The target was a putative two-component system response regulator from Pseudoxanthomonas.

Target sequence: MSQPLRVLLVEDQADLRELMADALTGLGMQVATAADANSALSLLDADPVVDVLLSDVYMPGQMSGAELAVRVCSKFPEVRVILASGQGRHQLPELPASVEFVQKPYSLAQLIGLLRNRASA

Starting antibody Fv, with heavy (HC) and light (LC) chains each numbered sequentially: VH: EVQLVQSGAEVKKPGASVKVSCKASGYTFTRYHMHWVRQAPGQGLEWIGGIRPRYGTTKYRRKFQGRVTMTADTSTSTVYMELSSLRSEDTAVYYCTREKSNGIYDFFDYWGQGTLVTVSS VL: DVQVTQSPSSLSASVGDRVTITCRSSQSIYLFLLKSGFSWYLHKPGKAPQLLIYGASNRASGVPDRFSGSGSGTDFTLTISSLQPEDFATYYCLQLVYTSYTFGQGTKVEIK

Folding the sequences together gives this model.
Amino acid sequence: MSQPLRVLLVEDQADLRELMADALTGLGMQVATAADANSALSLLDADPVVDVLLSDVYMPGQMSGAELAVRVCSKFPEVRVILASGQGRHQLPELPASVEFVQKPYSLAQLIGLLRNRASA
Amino acid sequence: EVQLVQSGAEVKKPGASVKVSCKASGYTFTRYHMHWVRQAPGQGLEWIGGIRPRYGTTKYRRKFQGRVTMTADTSTSTVYMELSSLRSEDTAVYYCTREKSNGIYDFFDYWGQGTLVTVSS
Amino acid sequence: DVQVTQSPSSLSASVGDRVTITCRSSQSIYLFLLKSGFSWYLHKPGKAPQLLIYGASNRASGVPDRFSGSGSGTDFTLTISSLQPEDFATYYCLQLVYTSYTFGQGTKVEIK
């Protein structure tokens, strides 16, 4: 029996966070949510199984999504990291090569395709 | 409370191998990364490498690549460091230490008592 | 690899003196993470190292107020405002960059 994809969704806007979590859950994924980078890292440190971290590049707080991505790649190399941004990848800070990217605006179909693509991980 | 208890002192000949153990207690073993640090006589502290016990993933300082192997046994909450092809320069006190990730910060918060390894012809 | 240069390598001081120790990390592509992965340790012969400061400026639990850390970018400083008898020891900085740790060479603080 296959395991559902375990997604950690990092999104600072509560309404969008709930909407995205509901959409992904409806597609059969297990979704944990965090409002910021500190909360996301606390969840990862608590030893949950996470397949994919999904975060915006830019969010308020002590740590951006880009900084979070570098730290997760460093500490949790088994976790896929997907960053979403309104800007192109070339306008982002230097990131580990393993970090996957989706440019906003994106369709739900684009996101699902990326989430389910294990060959790029 | 948190304790890291290491195996006893070792005397080895050049060319041999040594395996030092570090038994952890007082916390959830798989939630923290473990590292090994040594100090040769008259020298400073030197980081050797680290292991994530949950997955057994390791990272070693380049100098030790090919001579060091770190493993973890989650059933006994014990990490091991094996150093092969010993030289007199490997004479040192070897410490295990726990890496704590406190939100955005990483540091070594608890240390074992140290294990003296003497390599003499 | 990130290189860490610690100075001075040793110093002589009296109880009550102000002591300053510096570390400089080489540049890294993840420069924005240098501060968060930077820490200071105290080490006495026959004992395990002891954490003093993490994240460049945060005192660890139980560390007296006379210890303070500062710095950003590649340059970091440990200050002991009024040296006490128990502070004669060797001090090390530690830098994390991505997955690799590097200690400074150490600063031995000796009684004058």
């Amino acid at each position: 029996m296959s395991q559902p994809l375990r997604v950690l969704l990092v999104e600072d806007q509560a309404d969008l966070r709930e909407l995205m979590a509901d959409a992904l859950t409806g597609l059969g994924m297990q979704v944990a949510t965090a409002a910021d980078a500190n909360s996301a890292l606390s969840l990862l440190d608590a030893d949950p199984v996470v397949d994919v971290l999904l975060s915006d590049v830019y969010m308020p707080g002590q740590m951006s999504g880009a900084e979070l991505a570098v730290r997760v790649c460093s500490k949790f190399p088994e976790v896929r990291v997907i960053l979403a941004s309104g800007q192109g990848r070339h306008q982002l800070p230097e990131l580990p090569a393993s970090v996957e990217f989706v440019q906003k605006p994106y369709s739900l179909a684009q996101l699902i395709g990326l989430l389910r693509n294990r060959a790029s991980a | 409370e948190v304790q890291l208890v290491q195996s006893g002192a070792e005397v080895k000949k050049p060319g041999a191998s040594v395996k030092v153990s570090c038994k952890a207690s007082g916390y959830t073993f798989t939630r923290y990364h473990m590292h090994w640090v040594r100090q040769a006589p008259g020298q400073g502290l030197e980081w050797i490498g680290g292991i994530r016990p949950r997955y057994g993933t390791t990272k070693y300082r380049r100098k030790f690549q090919g001579r060091v192997t770190m493993t973890a046994d989650t059933s006994t909450s014990t990490v091991y460091m094996e150093l092969s092809s010993l030289r007199s320069e490997d004479t040192a006190v070897y410490y295990c230490t726990r890496e704590k990730s406190n939100g955005i910060y990483d540091f070594f918060d608890y240390w074992g008592q140290g294990t003296l390894v003497t390599v003499s012809s | 690899d990130v290189q860490v240069t610690q100075s001075p390598s040793s110093l002589s001081a009296s109880v009550g003196d102000r002591v300053t120790i510096t570390c400089r990390s080489s540049q890294s592509i993840y420069l924005f993470l240098l501060k968060s992965g930077f820490s200071w340790y105290l080490h006495k012969p026959g004992k395990a190292p002891q954490l003093l400061i993490y994240g460049a400026s945060n005192r660890a639990s139980g560390v007296p107020d006379r210890f303070s850390g500062s710095g950003s970018g590649t340059d970091f400083t440990l200050t002991i405002s009024s040296l006490q008898p128990e502070d004669f020891a060797t001090y090390y900085c530690l830098q994390l960059v991505y997955t690799s740790y590097t200690f400074g060479q150490g600063t031995k603080v000796e009684i004058k």

All structures, and all judgments of whether a substitution strengthened, weakened or maintained binding, were computed rather than measured.

The first mutant, LC L33F in CDR-L1, ranked worse than the starting design. The leucine had rested against target V70, whereas the phenylalanine could not be placed reliably. A rigid aromatic ring may have been too bulky for this spot.

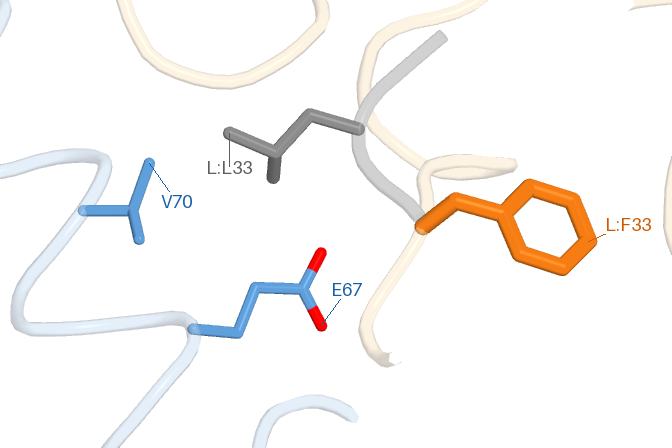
LC L33F beside target E67 and V70, with the old side chain in gray, the new one in orange and target residues in blue. Only one of the repeated predictions is pictured each time, with dashes for its possible hydrogen bonds; the text counts only contacts that most of the models share.

HC R54W in CDR-H2 left the ranking about level, so the starting design was retained. The arginine had formed a salt bridge with target D47 and a hydrogen bond to the backbone of target P48. Tryptophan lay against that proline instead, perhaps offsetting these losses and the reduced contact of HC E99 and D106 with target K75.

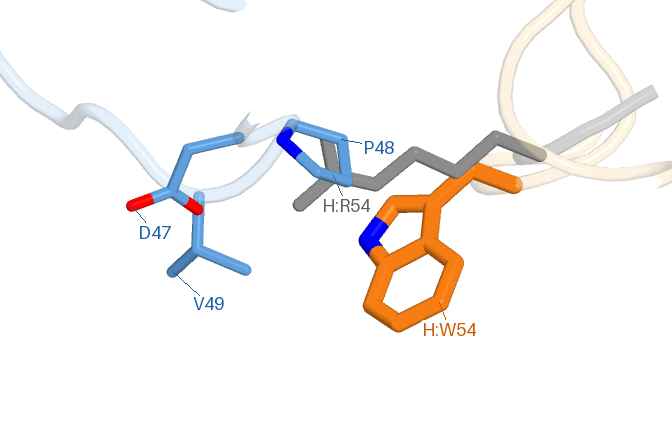
HC R54W with target D47, P48 and V49.

In CDR-H3, HC D106N ranked far worse. The aspartate had made salt bridges with target R71 and K75, and the mutant gave no dependable bound structure. Because asparagine is similar in size but neutral, the negative charge was probably what mattered.

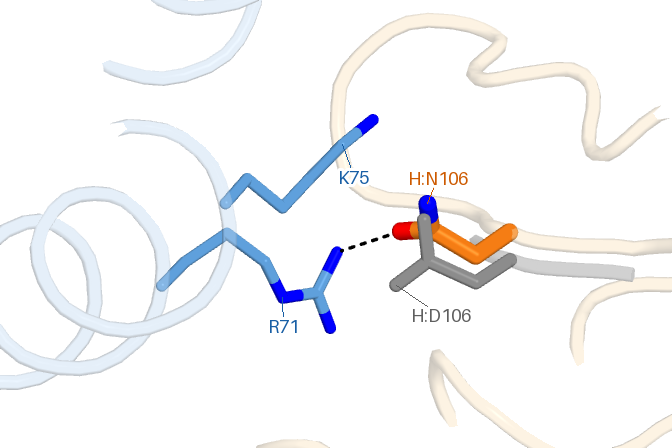
HC D106N near target R71 and K75.

HC D106G also came out far worse than the start. Glycine removed the carboxylate that had paired with target R71 and K75 and may have loosened the loop. Its binding geometry was uncertain, but lost charge would account for both substitutions here.

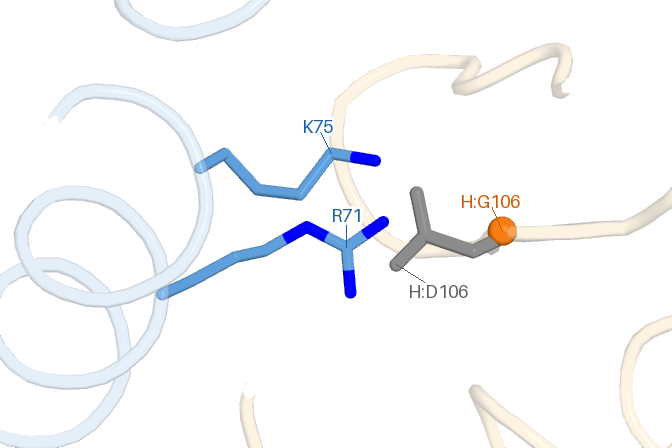
HC D106G laid onto the earlier design's pose, with target R71 and K75.

With LC Y30F in CDR-L1, the design ranked worse. Tyrosine had lain against target V70 and P96, while the position of phenylalanine remained unclear. The result suggested a role for the hydroxyl group, although the starting contacts did not reveal one.

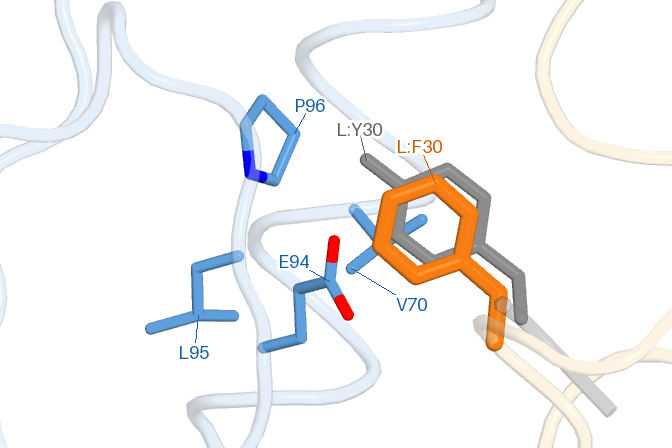
LC Y30F with target V70, E94, L95 and P96.

Removing that side chain through LC Y30G gave a far worse ranking. No trustworthy complex emerged, but glycine had nothing with which to cover target V70 and P96. The larger penalty than with phenylalanine implied that the ring itself contributed.

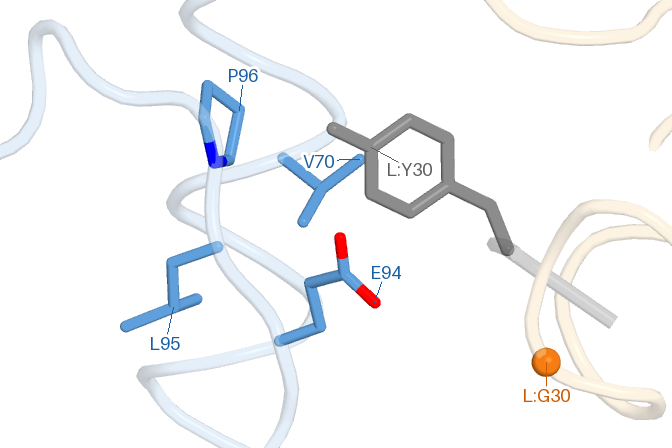
LC Y30G superimposed on the earlier design's pose, beside target V70, E94, L95 and P96.

LC L33V ranked worse than the starting design. Valine is shorter than leucine and branches closer to the backbone, so it may have met target V70 less well, though its placement was doubtful. Together with the phenylalanine result, this suggested that shape mattered as well as hydrophobicity.

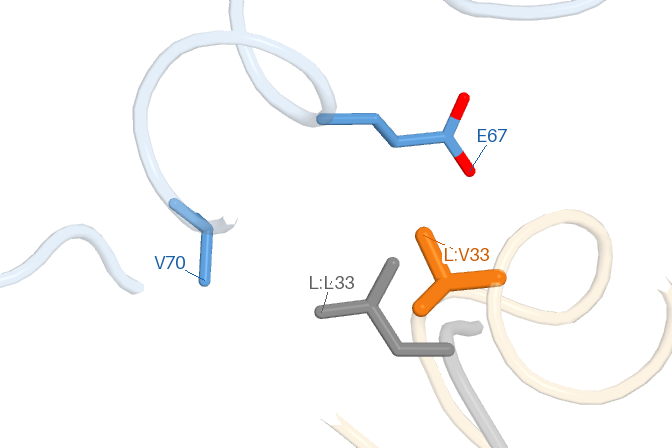
LC L33V next to target E67 and V70.

The HC R54N mutant ranked worse. Its contacts could not be assigned with confidence, but neutral asparagine could not keep the salt bridge to target D47. It presumably also lacked the broad surface with which tryptophan had compensated at target P48.

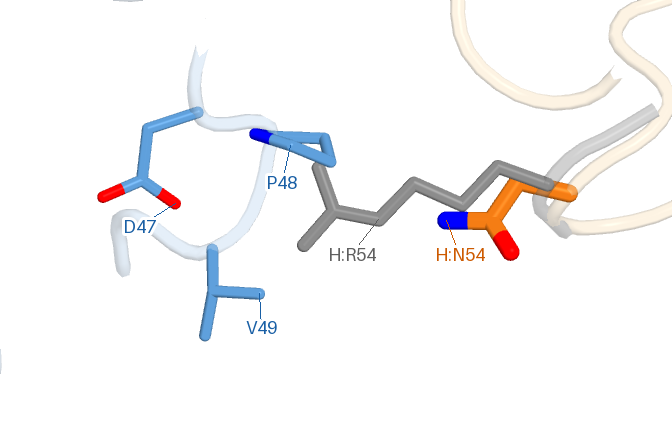
HC R54N alongside target D47, P48 and V49.

LC F32E in CDR-L1 ranked better and became the best design so far. Phenylalanine had pressed against target E67 and V70; glutamate lay against target Q62 and hydrogen-bonded through its own backbone to target E67. HC I104 gained contacts with target A37 and N38, while LC Y98 lost touch with target C73. A polar residue may have suited this polar edge and let the loops settle differently.

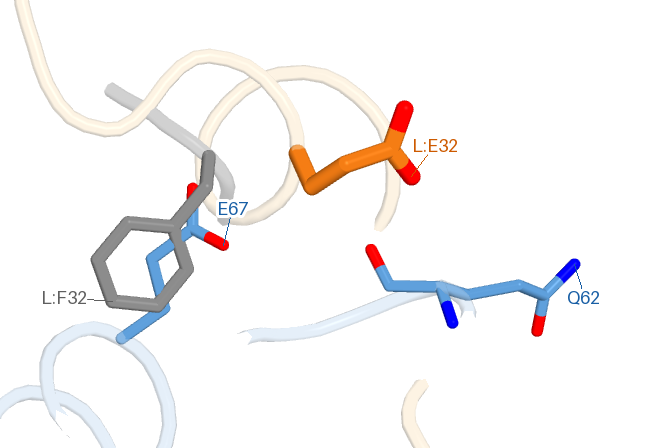
LC F32E with target Q62 and E67, the old binder laid onto the new pose.

Added to the LC F32E design, HC Y55K in CDR-H2 ranked about the same and was not kept. Tyrosine had only grazed target P48, V49 and E78. Lysine merely brushed target E78 without forming a salt bridge, so little seemed to be lost or gained.

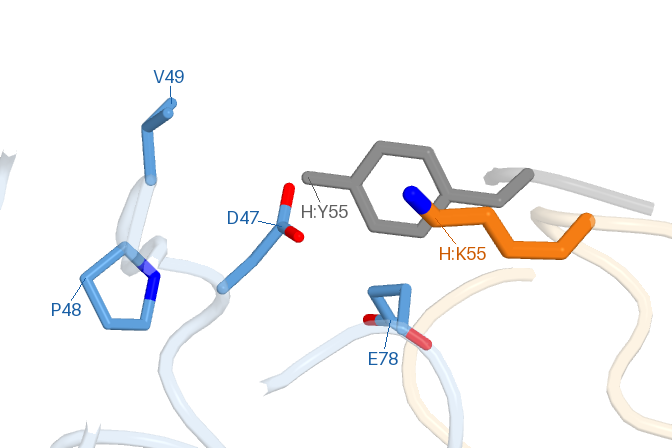
HC Y55K with target D47, P48, V49 and E78.

HC H33W in CDR-H1 ranked far better and was carried forward with LC F32E. Like histidine, tryptophan sat against target K75, but it also hydrogen-bonded to that residue's backbone. HC T57 now met target P77, and LC Y98 regained target C73. The larger indole ring probably filled the space more fully while offering a well-placed hydrogen-bond donor.

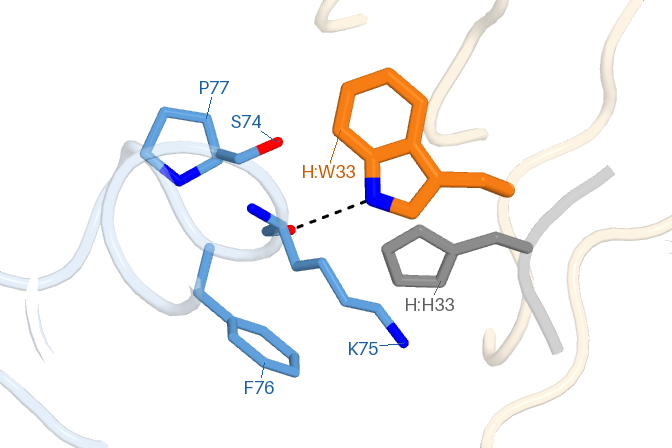
HC H33W beside target S74, K75, F76 and P77.

LC S36P in CDR-L1 ranked worse than the best design so far. Serine had hydrogen-bonded to target R71, whereas proline made no consistent contact. Other contacts shifted: HC T57 gained a hydrogen bond to target E78, for example, but HC K59 lost one to target S74. Both the missing hydroxyl and proline's constrained backbone may have contributed.

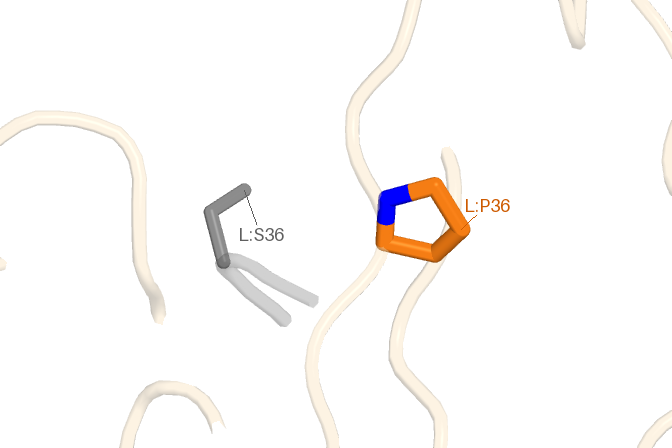
LC S36P, the old binder laid onto the new pose, with no target residue near enough to draw.

A better ranking followed HC I104Y in CDR-H3, which joined the best design so far. Isoleucine had touched target A37, N38, L41, Q62 and M63. Tyrosine stayed against target N38 and M63, kept a main-chain hydrogen bond to target R71 and added a bond to the target M63 backbone. HC R31 also bonded to the target D45 backbone. These polar gains may have outweighed the contacts lost here and at HC W33 and R52.

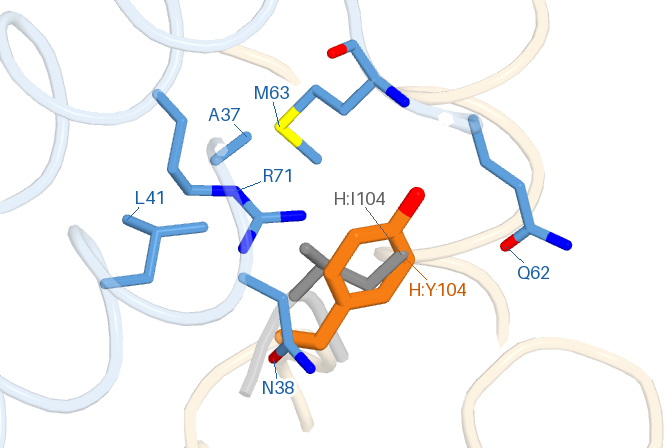
HC I104Y among target A37, N38, L41, Q62, M63 and R71.

On this background, LC L33E ranked far worse. Leucine had by now nestled among target M63, E67, V70 and R71, with a main-chain hydrogen bond to E67. Glutamate exchanged all this for a salt bridge with target R71, and LC Y30 lost its bond to the target P93 backbone. The ion pair apparently could not repay the lost packing and the cost of placing a charge in a partly nonpolar site.

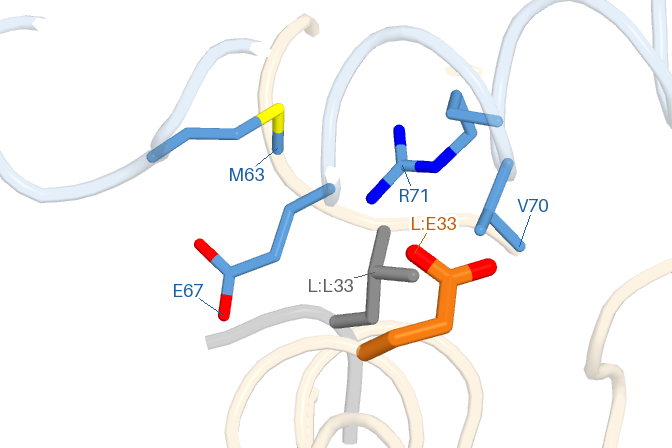
LC L33E with target M63, E67, V70 and R71.

The ranking was essentially unchanged by HC K59Q in CDR-H2, which was not adopted. Lysine had hydrogen-bonded to both the backbone and side chain of target S74. Glutamine kept the backbone bond, and HC W33 regained its packing against target K75. The positive charge appeared dispensable.

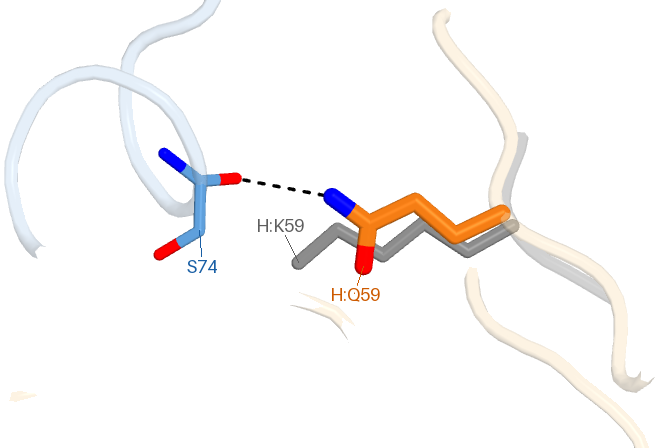
HC K59Q beside target S74.

HC K59N likewise ranked about level with the best design so far and was set aside. Asparagine made no lasting target contact, suggesting that lysine's bonds to target S74 had added little. Meanwhile, target R71 swapped its hydrogen bond with LC S36 for one with the HC Y105 backbone.

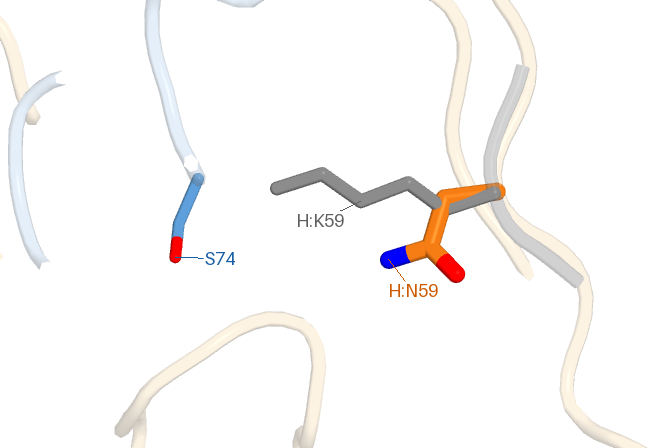
HC K59N and target S74.

The best design overall combined LC F32E, HC H33W and HC I104Y. It ranked far better than the start, and its interface was predicted with confidence.

Final sequence: VH: EVQLVQSGAEVKKPGASVKVSCKASGYTFTRYWMHWVRQAPGQGLEWIGGIRPRYGTTKYRRKFQGRVTMTADTSTSTVYMELSSLRSEDTAVYYCTREKSNGYYDFFDYWGQGTLVTVSS VL: DVQVTQSPSSLSASVGDRVTITCRSSQSIYLELLKSGFSWYLHKPGKAPQLLIYGASNRASGVPDRFSGSGSGTDFTLTISSLQPEDFATYYCLQLVYTSYTFGQGTKVEIK

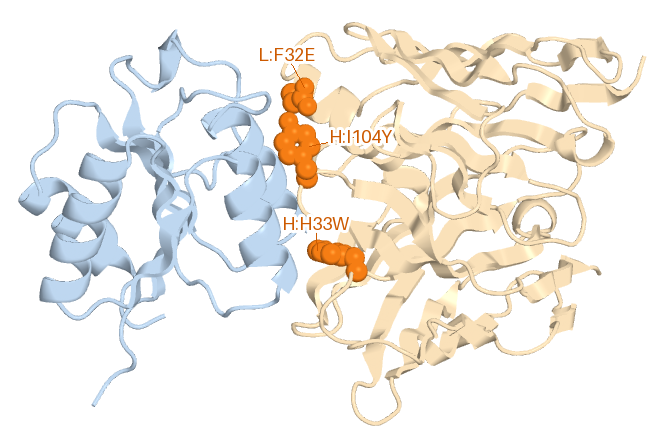
The whole final complex, with the target in pale blue, the binder in pale orange and side chains that differ from the start as orange spheres.

Taken together, the predictions favored a binder that gripped the target helix spanning A66 to K75 and its neighboring loops. They called for a negative charge at HC 106, where aspartate faced target K75, and for tryptophan at HC 33, reaching the target K75 backbone and P77. Tyrosine at HC 104 combined packing and hydrogen bonding around target N38 and M63. Near target V70, they preferred tyrosine at LC 30 and leucine at LC 33, with glutamate over phenylalanine at LC 32 beside target Q62. LC Y98 also covered this helix but was never varied.

HC 55 and 59 tolerated the replacements tried, and HC 54 accepted arginine or tryptophan but fared worse with asparagine. The changes to avoid for predicted binding were neutralizing HC D106, stripping the hydroxyl or ring from LC Y30, resizing or charging LC L33, and placing proline at LC 36.